The target is an HTH MerR-type domain-containing protein from Hyphomicrobiales, and the binder is a 125-residue nanobody.

Target sequence: MQFTPGQLRETVGISVETYRHWKRVLPPFADRQGYVAGFSIGDLVAARVLRCLTETFGVRAGHLSELSVAIVRLCNASPWAKLIDRDVVIAPEAQTCRMVGHGTESVRDKPIIICPMSPLMMELGSALKGLLPASEQQQFQFPPVEFSDVRRRAGRSS

Starting nanobody: QVQLVESGGGLVQTGGSLRLSCAASGRTLIPEYMGWFRQAPGKEREFVSSILFKGDRKFYANSVKGRFTISRDNAKNTVYLQMNSLKAEDTAVYYCAAIFVERDDGDEEILKFYWGQGTQVTVSS

In silico complex, binder last:
Amino acid sequence: MQFTPGQLRETVGISVETYRHWKRVLPPFADRQGYVAGFSIGDLVAARVLRCLTETFGVRAGHLSELSVAIVRLCNASPWAKLIDRDVVIAPEAQTCRMVGHGTESVRDKPIIICPMSPLMMELGSALKGLLPASEQQQFQFPPVEFSDVRRRAGRSS
Amino acid sequence: QVQLVESGGGLVQTGGSLRLSCAASGRTLIPEYMGWFRQAPGKEREFVSSILFKGDRKFYANSVKGRFTISRDNAKNTVYLQMNSLKAEDTAVYYCAAIFVERDDGDEEILKFYWGQGTQVTVSS
């Protein structure tokens, strides 16, 4: 499933001006060969996280260049249903960006930023429901609430 | 661990060309992403060009599009930046950056950022 730049802006909740600025400073959005084919659902999730970093944490978009690459990679690494139970953890001193189980990160020895995925993805899912035919909306429903084992992900090292 | 070594910088006249190289060494890791950034005196570091290794996708800042070309040699874990039609405003220290997957065990995914020491590019008239 692929989304246009207009659909990304509408669902993620960013202005045309913000999107144009991101194209100038964030590699995942820069210069995608004419009219870009589409954004994946993981790209939309990543864009929503980036909006959180700029709007909630006050990080300037120009300072997110390499971090945006990592966030896009992480949000595309797992299906929608698995991402909802995760946090993005950014550790500037360690120079890492992590995707971890929700609530498992401990702040013991360094400053970090933790961005919970669930509230952002619920907002995004609601916006997508208004854009997609009913037949395509089922994949964005969360699994029923229950005790769930964290599943091992398919090998992603390359 | 992983070490990035840039080379190919130097002094060149306006309109000239340079080719930068960045070799990643340490372990036989394949990066997710390698790219070039630059910092001129008194300015913030800015994005120049990058390549996403999966799918061989290339990205360029508007200021260098059409003049710079990024490429890679997987056998050498090396990326190149061919810089043509150089201008005075291209004068900067050029840094190589890379992103590697450090761990992916199903419950935790860790991406680590690495930077080179930088190589000076000076464009004079």
């Amino acid at each position: 499933m692929q989304f246009t730049p207009g659909q990304l802006r509408e669902t993620v909740g960013i202005s045309v001006e913000t999107y144009r600025h991101w194209k100038r400073v964030l590699p995942p959005f820069a210069d995608r060969q004419g009219y870009v084919a589409g954004f994946s659902i993981g790209d939309l999730v990543a864009a929503r996280v980036l909006r959180c970093l700029t709007e909630t944490f006050g990080v300037r978009a120009g300072h997110l260049s390499e971090l945006s690459v990592a966030i896009v990679r992480l949000c595309n690494a797992s299906p929608w249903a698995k991402l909802i139970d995760r946090d993005v953890v950014i550790a500037p001193e360690a120079q890492t960006c992590r995707m971890v189980g929700h609530g498992t990160e401990s702040v013991r020895d360094k400053p970090i930023i933790i961005c919970p995925m669930s509230p952002l993805m619920m907002e995004l899912g609601s916006a997508l429901k208004g854009l997609l035919p009913a037949s395509e909306q089922q994949q964005f429903q969360f699994p029923p609430v229950e005790f769930s084992d964290v599943r091992r992900r398919a090998g992603r090292s390359s | 661990q992983v070490q990035l070594v840039e080379s190919g910088g130097g002094l060149v006249q306006t309109g000239g060309s340079l080719r930068l190289s960045c070799a990643a060494s340490g372990r036989t890791l394949i990066p997710e992403y390698m790219g070039w950034f630059r910092q001129a005196p008194g300015k913030e570091r800015e994005f120049v060009s990058s390549i996403l290794f999966k799918g061989d996708r290339k990205f360029y800042a508007n200021s260098v599009k059409g003049r710079f070309t990024i490429s890679r040699d997987n056998a050498k874990n090396t990326v190149y930046l061919q810089m043509n039609s150089l201008k005075a405003e291209d004068t900067a220290v050029y840094y190589c950056a890379a992103i590697f997957v450090e761990r992916d065990d199903g419950d935790e995914e860790i991406l680590k950022f690495y930077w080179g020491q930088g190589t000076q590019v000076t464009v004079s008239s």

The site spans a helical face of the target (S65 to L74), a strand (Q95 to V100) and a patch around P27 and D31. The nanobody's CDR3 pairs with the strand and rests against the helix. Numbering is sequential along each chain, with no antibody scheme, and mutations are always in the nanobody. All structures and binding effects here are computed predictions, not laboratory measurements.

## Mutant 1: E32Y/E108N

E32 in CDR1 forms a salt bridge with target R73, and E108 in CDR3 forms one with target R98 while touching V100. Predicted binding under E32Y/E108N is improved, making this the best design so far. Y32 packs against target V69 and R73, N108 only grazes target M99, and binder E109 loses its backbone hydrogen bond to M99. The ring's broader packing may outweigh the lost charge pairs, though neither mutation is tested alone.

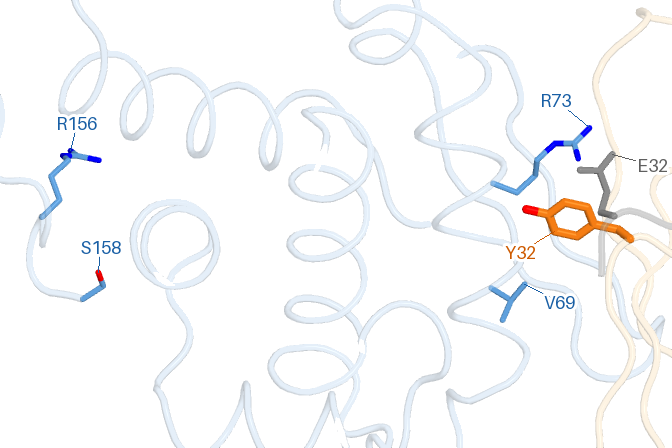
E32Y near target V69 and R73, with the old side chain gray, the new one orange and target residues blue. In every panel, a dashed line is a polar contact in that particular model; some don't hold up in repeat predictions, and the text doesn't count them.

## Mutant 2: Y32E/F113L

Y32 lies against target V69 and R73. F113 in CDR3 sits between helix and strand, touching target E66, L67, A70 and Q95 to C97. With Y32E/F113L, the binder is predicted to grip much worse. E32 regains its salt bridge but leaves V69, and L113 reaches only target E66 and Q95. Losing packing at both positions may be the cause.

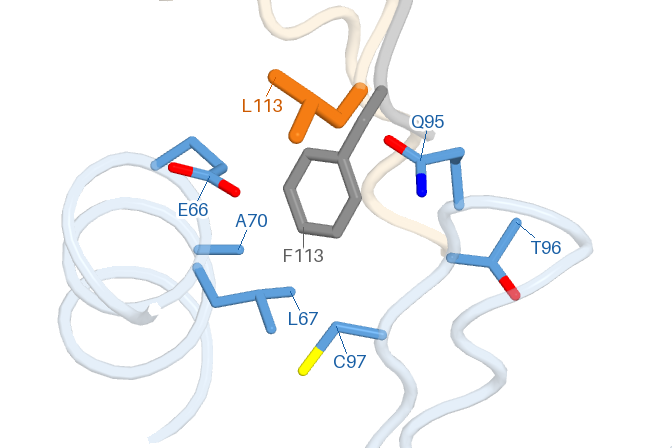
F113L beside target E66, L67, A70 and Q95 to C97.

## Mutant 3: I99L/E109L/I110V

In CDR3, I99 touches target E66 and V69, E109 now pairs with target R73, and I110 rests on target T96 and R98. I99L/E109L/I110V makes predicted binding far weaker. No reliable pose emerges, so contacts cannot explain the loss, although leucine at 109 cannot form the salt bridge.

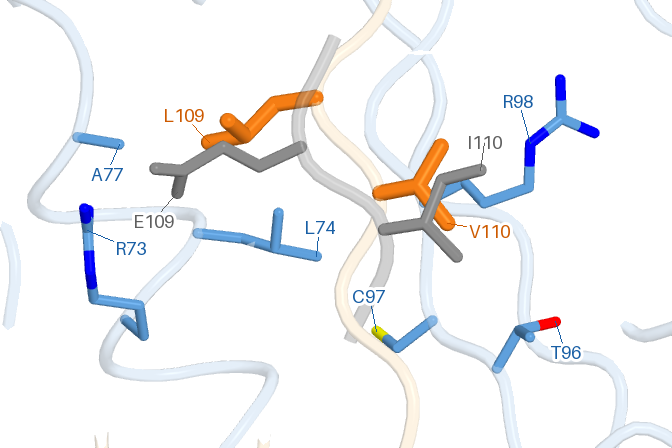
E109L and I110V near target R73, L74, T96 and R98.

## Mutant 4: Y32E/I110V

Y32 covers target V69 and R73, while I110 lies across the target strand at T96 and R98. The bottom line on Y32E/I110V is poorer predicted binding. V110 keeps both partners, whereas E32 contacts only R73. That makes the missing tyrosine the likelier cause.

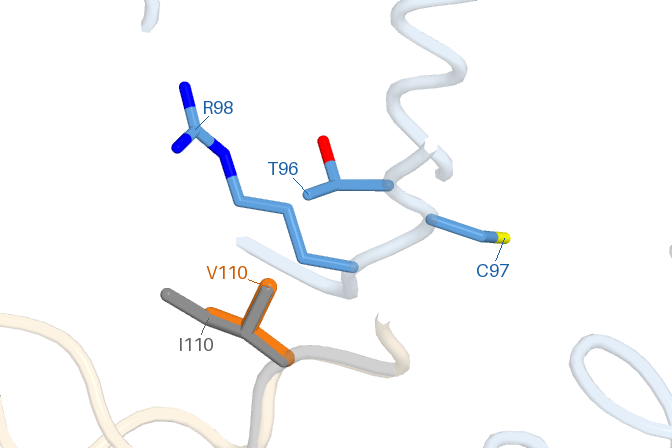
I110V against target T96, C97 and R98.

## Mutant 5: Y32F/L111P

Y32 touches target V69 and R73. L111 in CDR3 nestles among target A70, R73, L74 and C97, and shares a backbone hydrogen bond with C97. Modelled binding under Y32F/L111P is severely impaired, and the binder cannot be placed with confidence. Proline lacks a backbone NH and probably disrupts strand pairing, a more drastic change than removing tyrosine's hydroxyl.

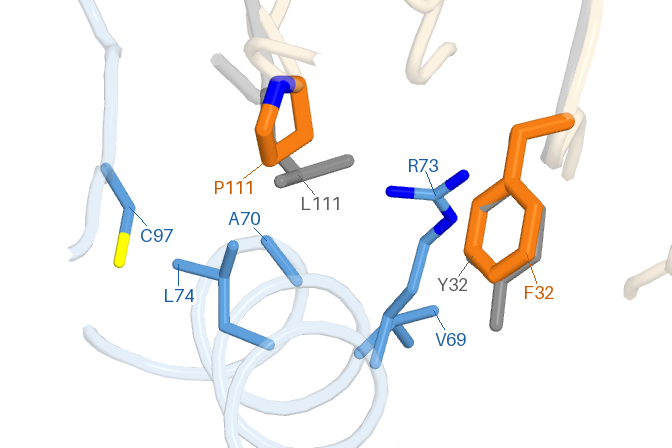
L111P and Y32F near target V69, A70, R73, L74 and C97.

## Mutant 6: K58M/K112R

K58 in CDR2 brushes target D31, and K112 in CDR3 leans on target T96. With K58M/K112R, the predicted grip is about the same, and the mutations are not kept. M58 makes no lasting contact and R112 still touches T96. Position 58 appears peripheral, and arginine preserves lysine's charge and long stem.

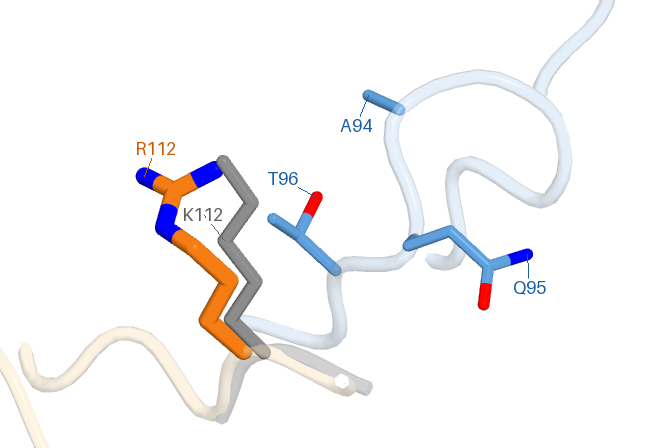
K112R beside target A94, Q95 and T96.

## Mutant 7: L52D/I110V/K112R

L52 in CDR2 just reaches target V69. I110 and K112 both touch target T96, and I110 also meets R98. L52D/I110V/K112R makes computed binding much weaker, leaving no dependable pose. The two CDR3 changes are conservative and kept their contacts in earlier mutants, so suspicion falls on placing a charge near nonpolar V69.

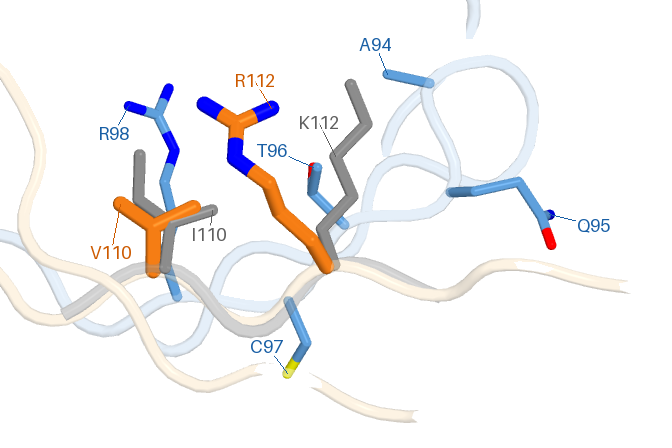
K112R and I110V, laid onto the earlier design's pose, beside target A94 to R98.

## Mutant 8: Y32E/L111M/F113L

Y32 meets target V69 and R73, while L111 and F113 fill the space between the target's helix and strand. The net prediction for Y32E/L111M/F113L is poorer binding. M111 retains all of leucine's contacts, but E32 leaves V69 and L113 touches only target E66 and Q95. The loss probably comes from positions 32 and 113, as methionine seems to fit.

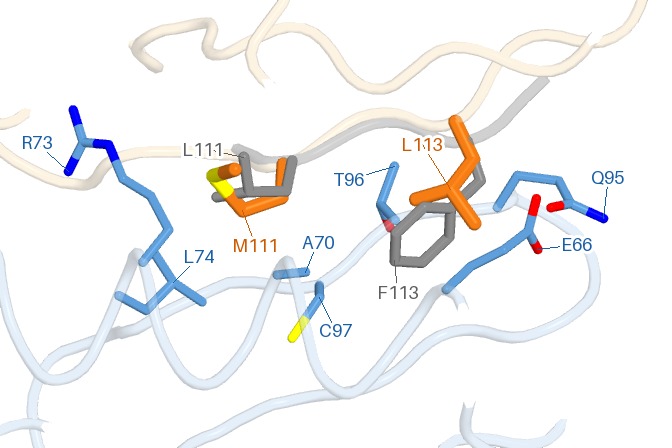
L111M and F113L among target E66, A70, R73, L74 and Q95 to C97.

## Mutant 9: Y33V/F113L

Y33 in CDR1 packs against target V69, and F113 spans the gap from target L67 to C97. Predicted binding under Y33V/F113L is greatly impaired. V33 hardly reaches V69, L113 retains target E66, L67 and Q95, and framework contacts rearrange. Valine may be too short to cover the helix, though its effect is not isolated.

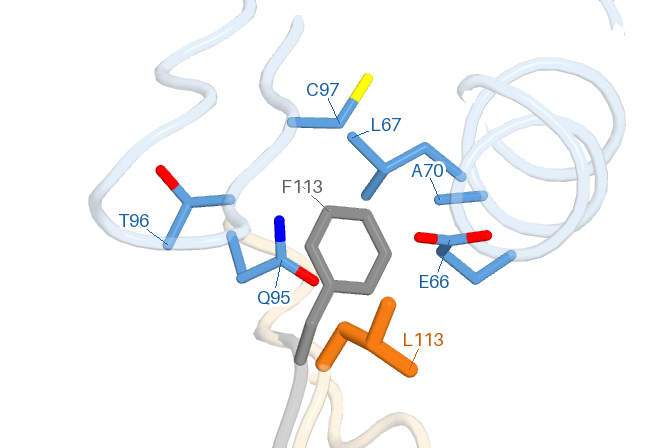
F113L among target E66, L67, A70 and Q95 to C97.

## Mutant 10: Y32E/F113Y

Y32 rests on target V69 and R73, and the F113 ring contacts nonpolar target L67, A70 and C97, among others. With Y32E/F113Y, the modelled grip is worse. Y113 adds a hydrogen bond to target Q95 but loses those nonpolar partners, and E32 keeps only a salt bridge to R73. The hydroxyl may suit this pocket poorly, but Y32E is present in other weakened mutants too.

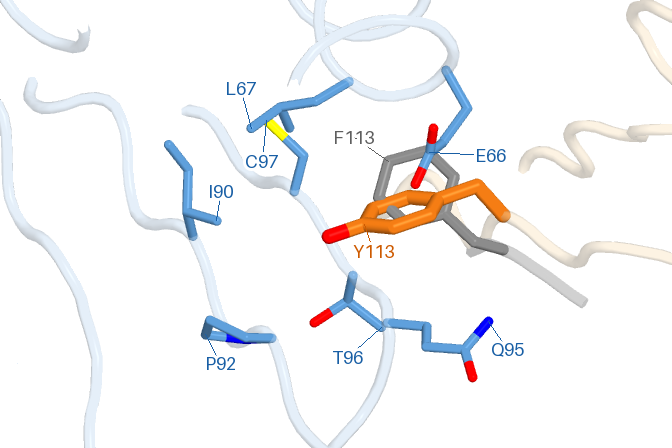
F113Y near target E66, L67, I90, P92 and Q95 to C97.

## Mutant 11: E109Y/L111P

E109 forms a salt bridge with target R73, and L111 packs on the target helix while pairing with C97. E109Y/L111P makes predicted binding far weaker, with no trustworthy placement. Proline again probably breaks the strand pairing, and the lost charge may add to the damage.

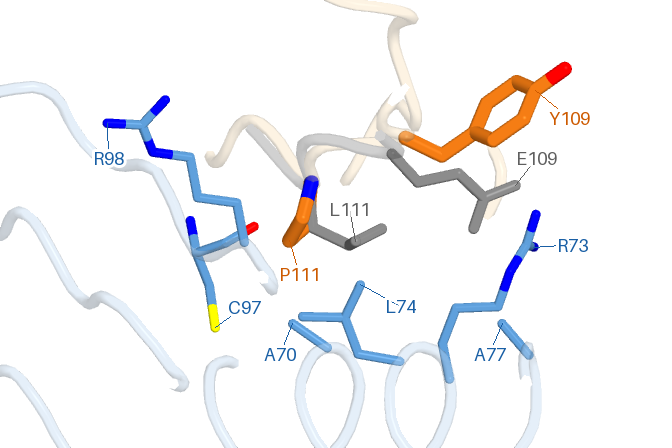
E109Y and L111P, laid onto the earlier design's pose, near target A70, R73, L74 and C97.

## Mutant 12: S50V/K58Y/F113N

In CDR2, S50 and K58 lightly touch target P27 and D31 respectively, while F113 occupies the pocket by target L67. The result for S50V/K58Y/F113N is much poorer predicted binding. The pose shifts, V50 packs against P27, and Y58 stays marginal. N113 keeps only the backbone bond to target Q95, suggesting that a small polar side chain leaves the pocket unfilled.

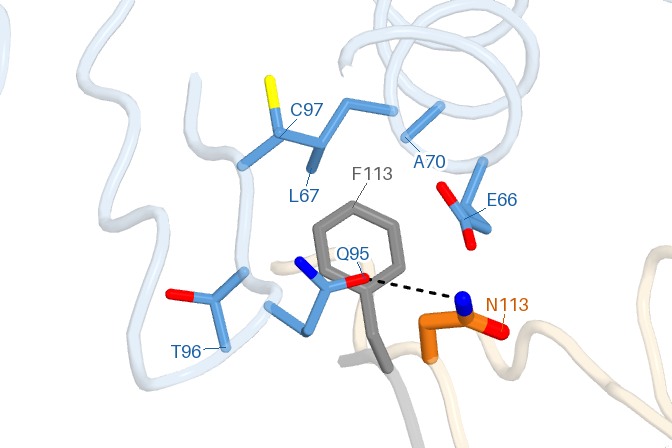
F113N beside target E66, L67, A70 and Q95 to C97.

## Mutant 13: I99K/F113T

I99 sits against target E66 and V69, and F113 contacts both helix and strand. Computed binding under I99K/F113T is badly impaired, and the model settles on no clear pose. A charge beside V69 and a short polar residue in the pocket could each undermine nonpolar packing.

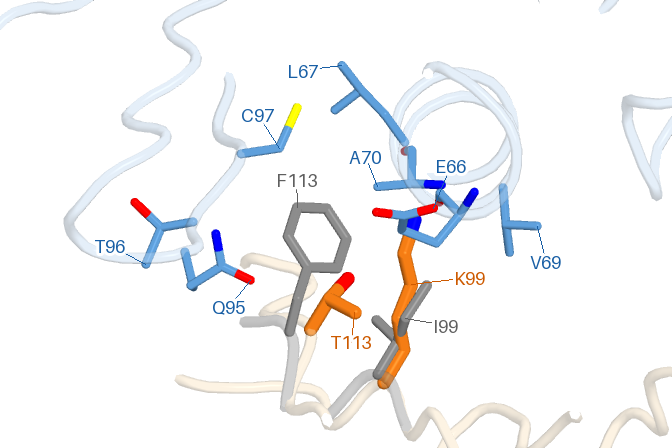
F113T and I99K, laid onto the earlier design's pose, near target E66, L67, V69, A70 and Q95 to C97.

## Mutant 14: I99K/N108M/I110W

I99 touches target E66 and V69, N108 skims target M99, and I110 lies on target T96 and R98. With I99K/N108M/I110W, the binder is expected to grip far worse. Without a credible pose the cause is uncertain. Lysine may again be unwelcome by the helix, or tryptophan too bulky for the strand.

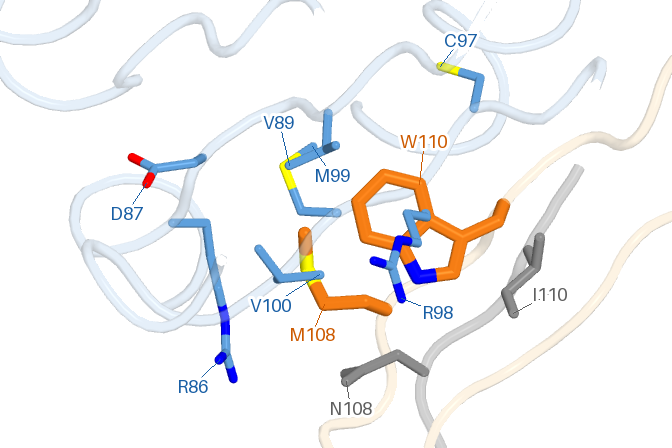
I110W and N108M, laid onto the earlier design's pose, near target R86 and C97 to V100.

## Mutant 15: I110V/K112R/F113L

I110 touches target T96 and R98, K112 touches T96, and F113 fills the neighboring pocket. I110V/K112R/F113L makes predicted binding stronger, and this becomes the best design so far. V110 and R112 keep the same partners. L113 packs against target E66 and L67 and adds a second backbone hydrogen bond to Q95. Binder F37 and F47 gain contacts with target P27 and A30, and binder E44 bonds to target G62, while a few other contacts disappear.

The contacts do not clearly explain the gain, and no single mutation can be credited. Each weakened F113L mutant also lacked Y32 or Y33, so leucine may suffice when both tyrosines remain.

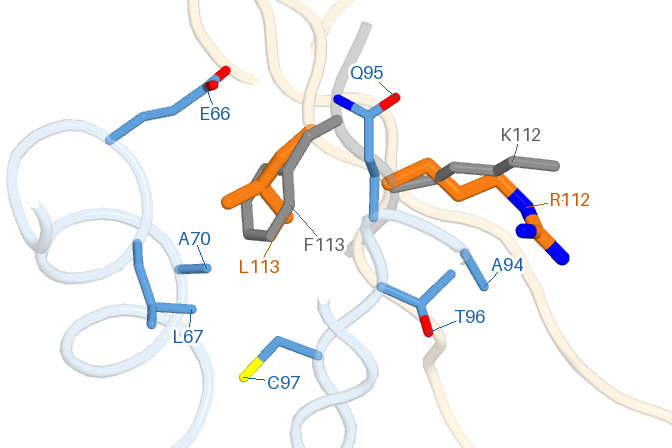
F113L and K112R beside target E66, L67, A70 and A94 to C97.

## What the predictions favor

The best design overall is mutant 15, which carries E32Y/E108N/I110V/K112R/F113L. Its modelled interface is confident, and its predicted binding is far better than the starting nanobody's.

Final sequence: QVQLVESGGGLVQTGGSLRLSCAASGRTLIPYYMGWFRQAPGKEREFVSSILFKGDRKFYANSVKGRFTISRDNAKNTVYLQMNSLKAEDTAVYYCAAIFVERDDGDNEVLRLYWGQGTQVTVSS

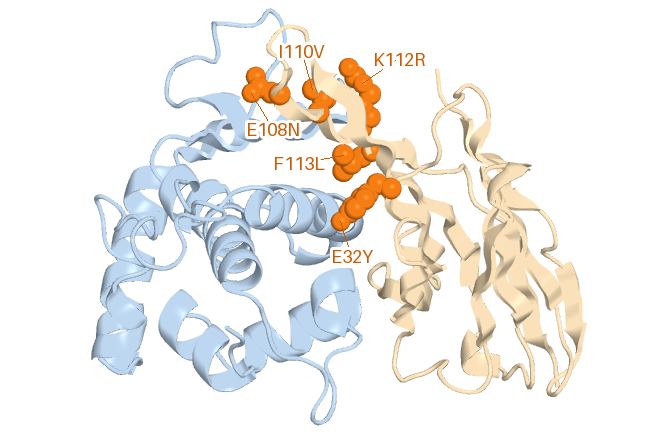
The final complex, with the target pale blue, the binder pale orange and side chains that differ from the start as orange spheres.

The predictions favor a CDR3 that pairs through its backbone at 111 and 113 with target C97 and Q95. Both positions suit nonpolar side chains facing the helix: leucine, or possibly methionine, at 111, and phenylalanine or, in the final combination, leucine at 113. Along the strand, isoleucine or valine fits at 110, and lysine or arginine at 112.

Over target V69 and R73, the favored arrangement is tyrosines at 32 and 33, isoleucine at 99 and glutamate at 109. Binder F37, F47 and K65 hold the P27 and D31 patch, and W115 meets target E66.

The predictions argue against proline at 111, small polar residues at 113, charges at 52 or 99, and giving up either CDR1 tyrosine. Every mutant changes several positions, so these preferences are inferred from combinations.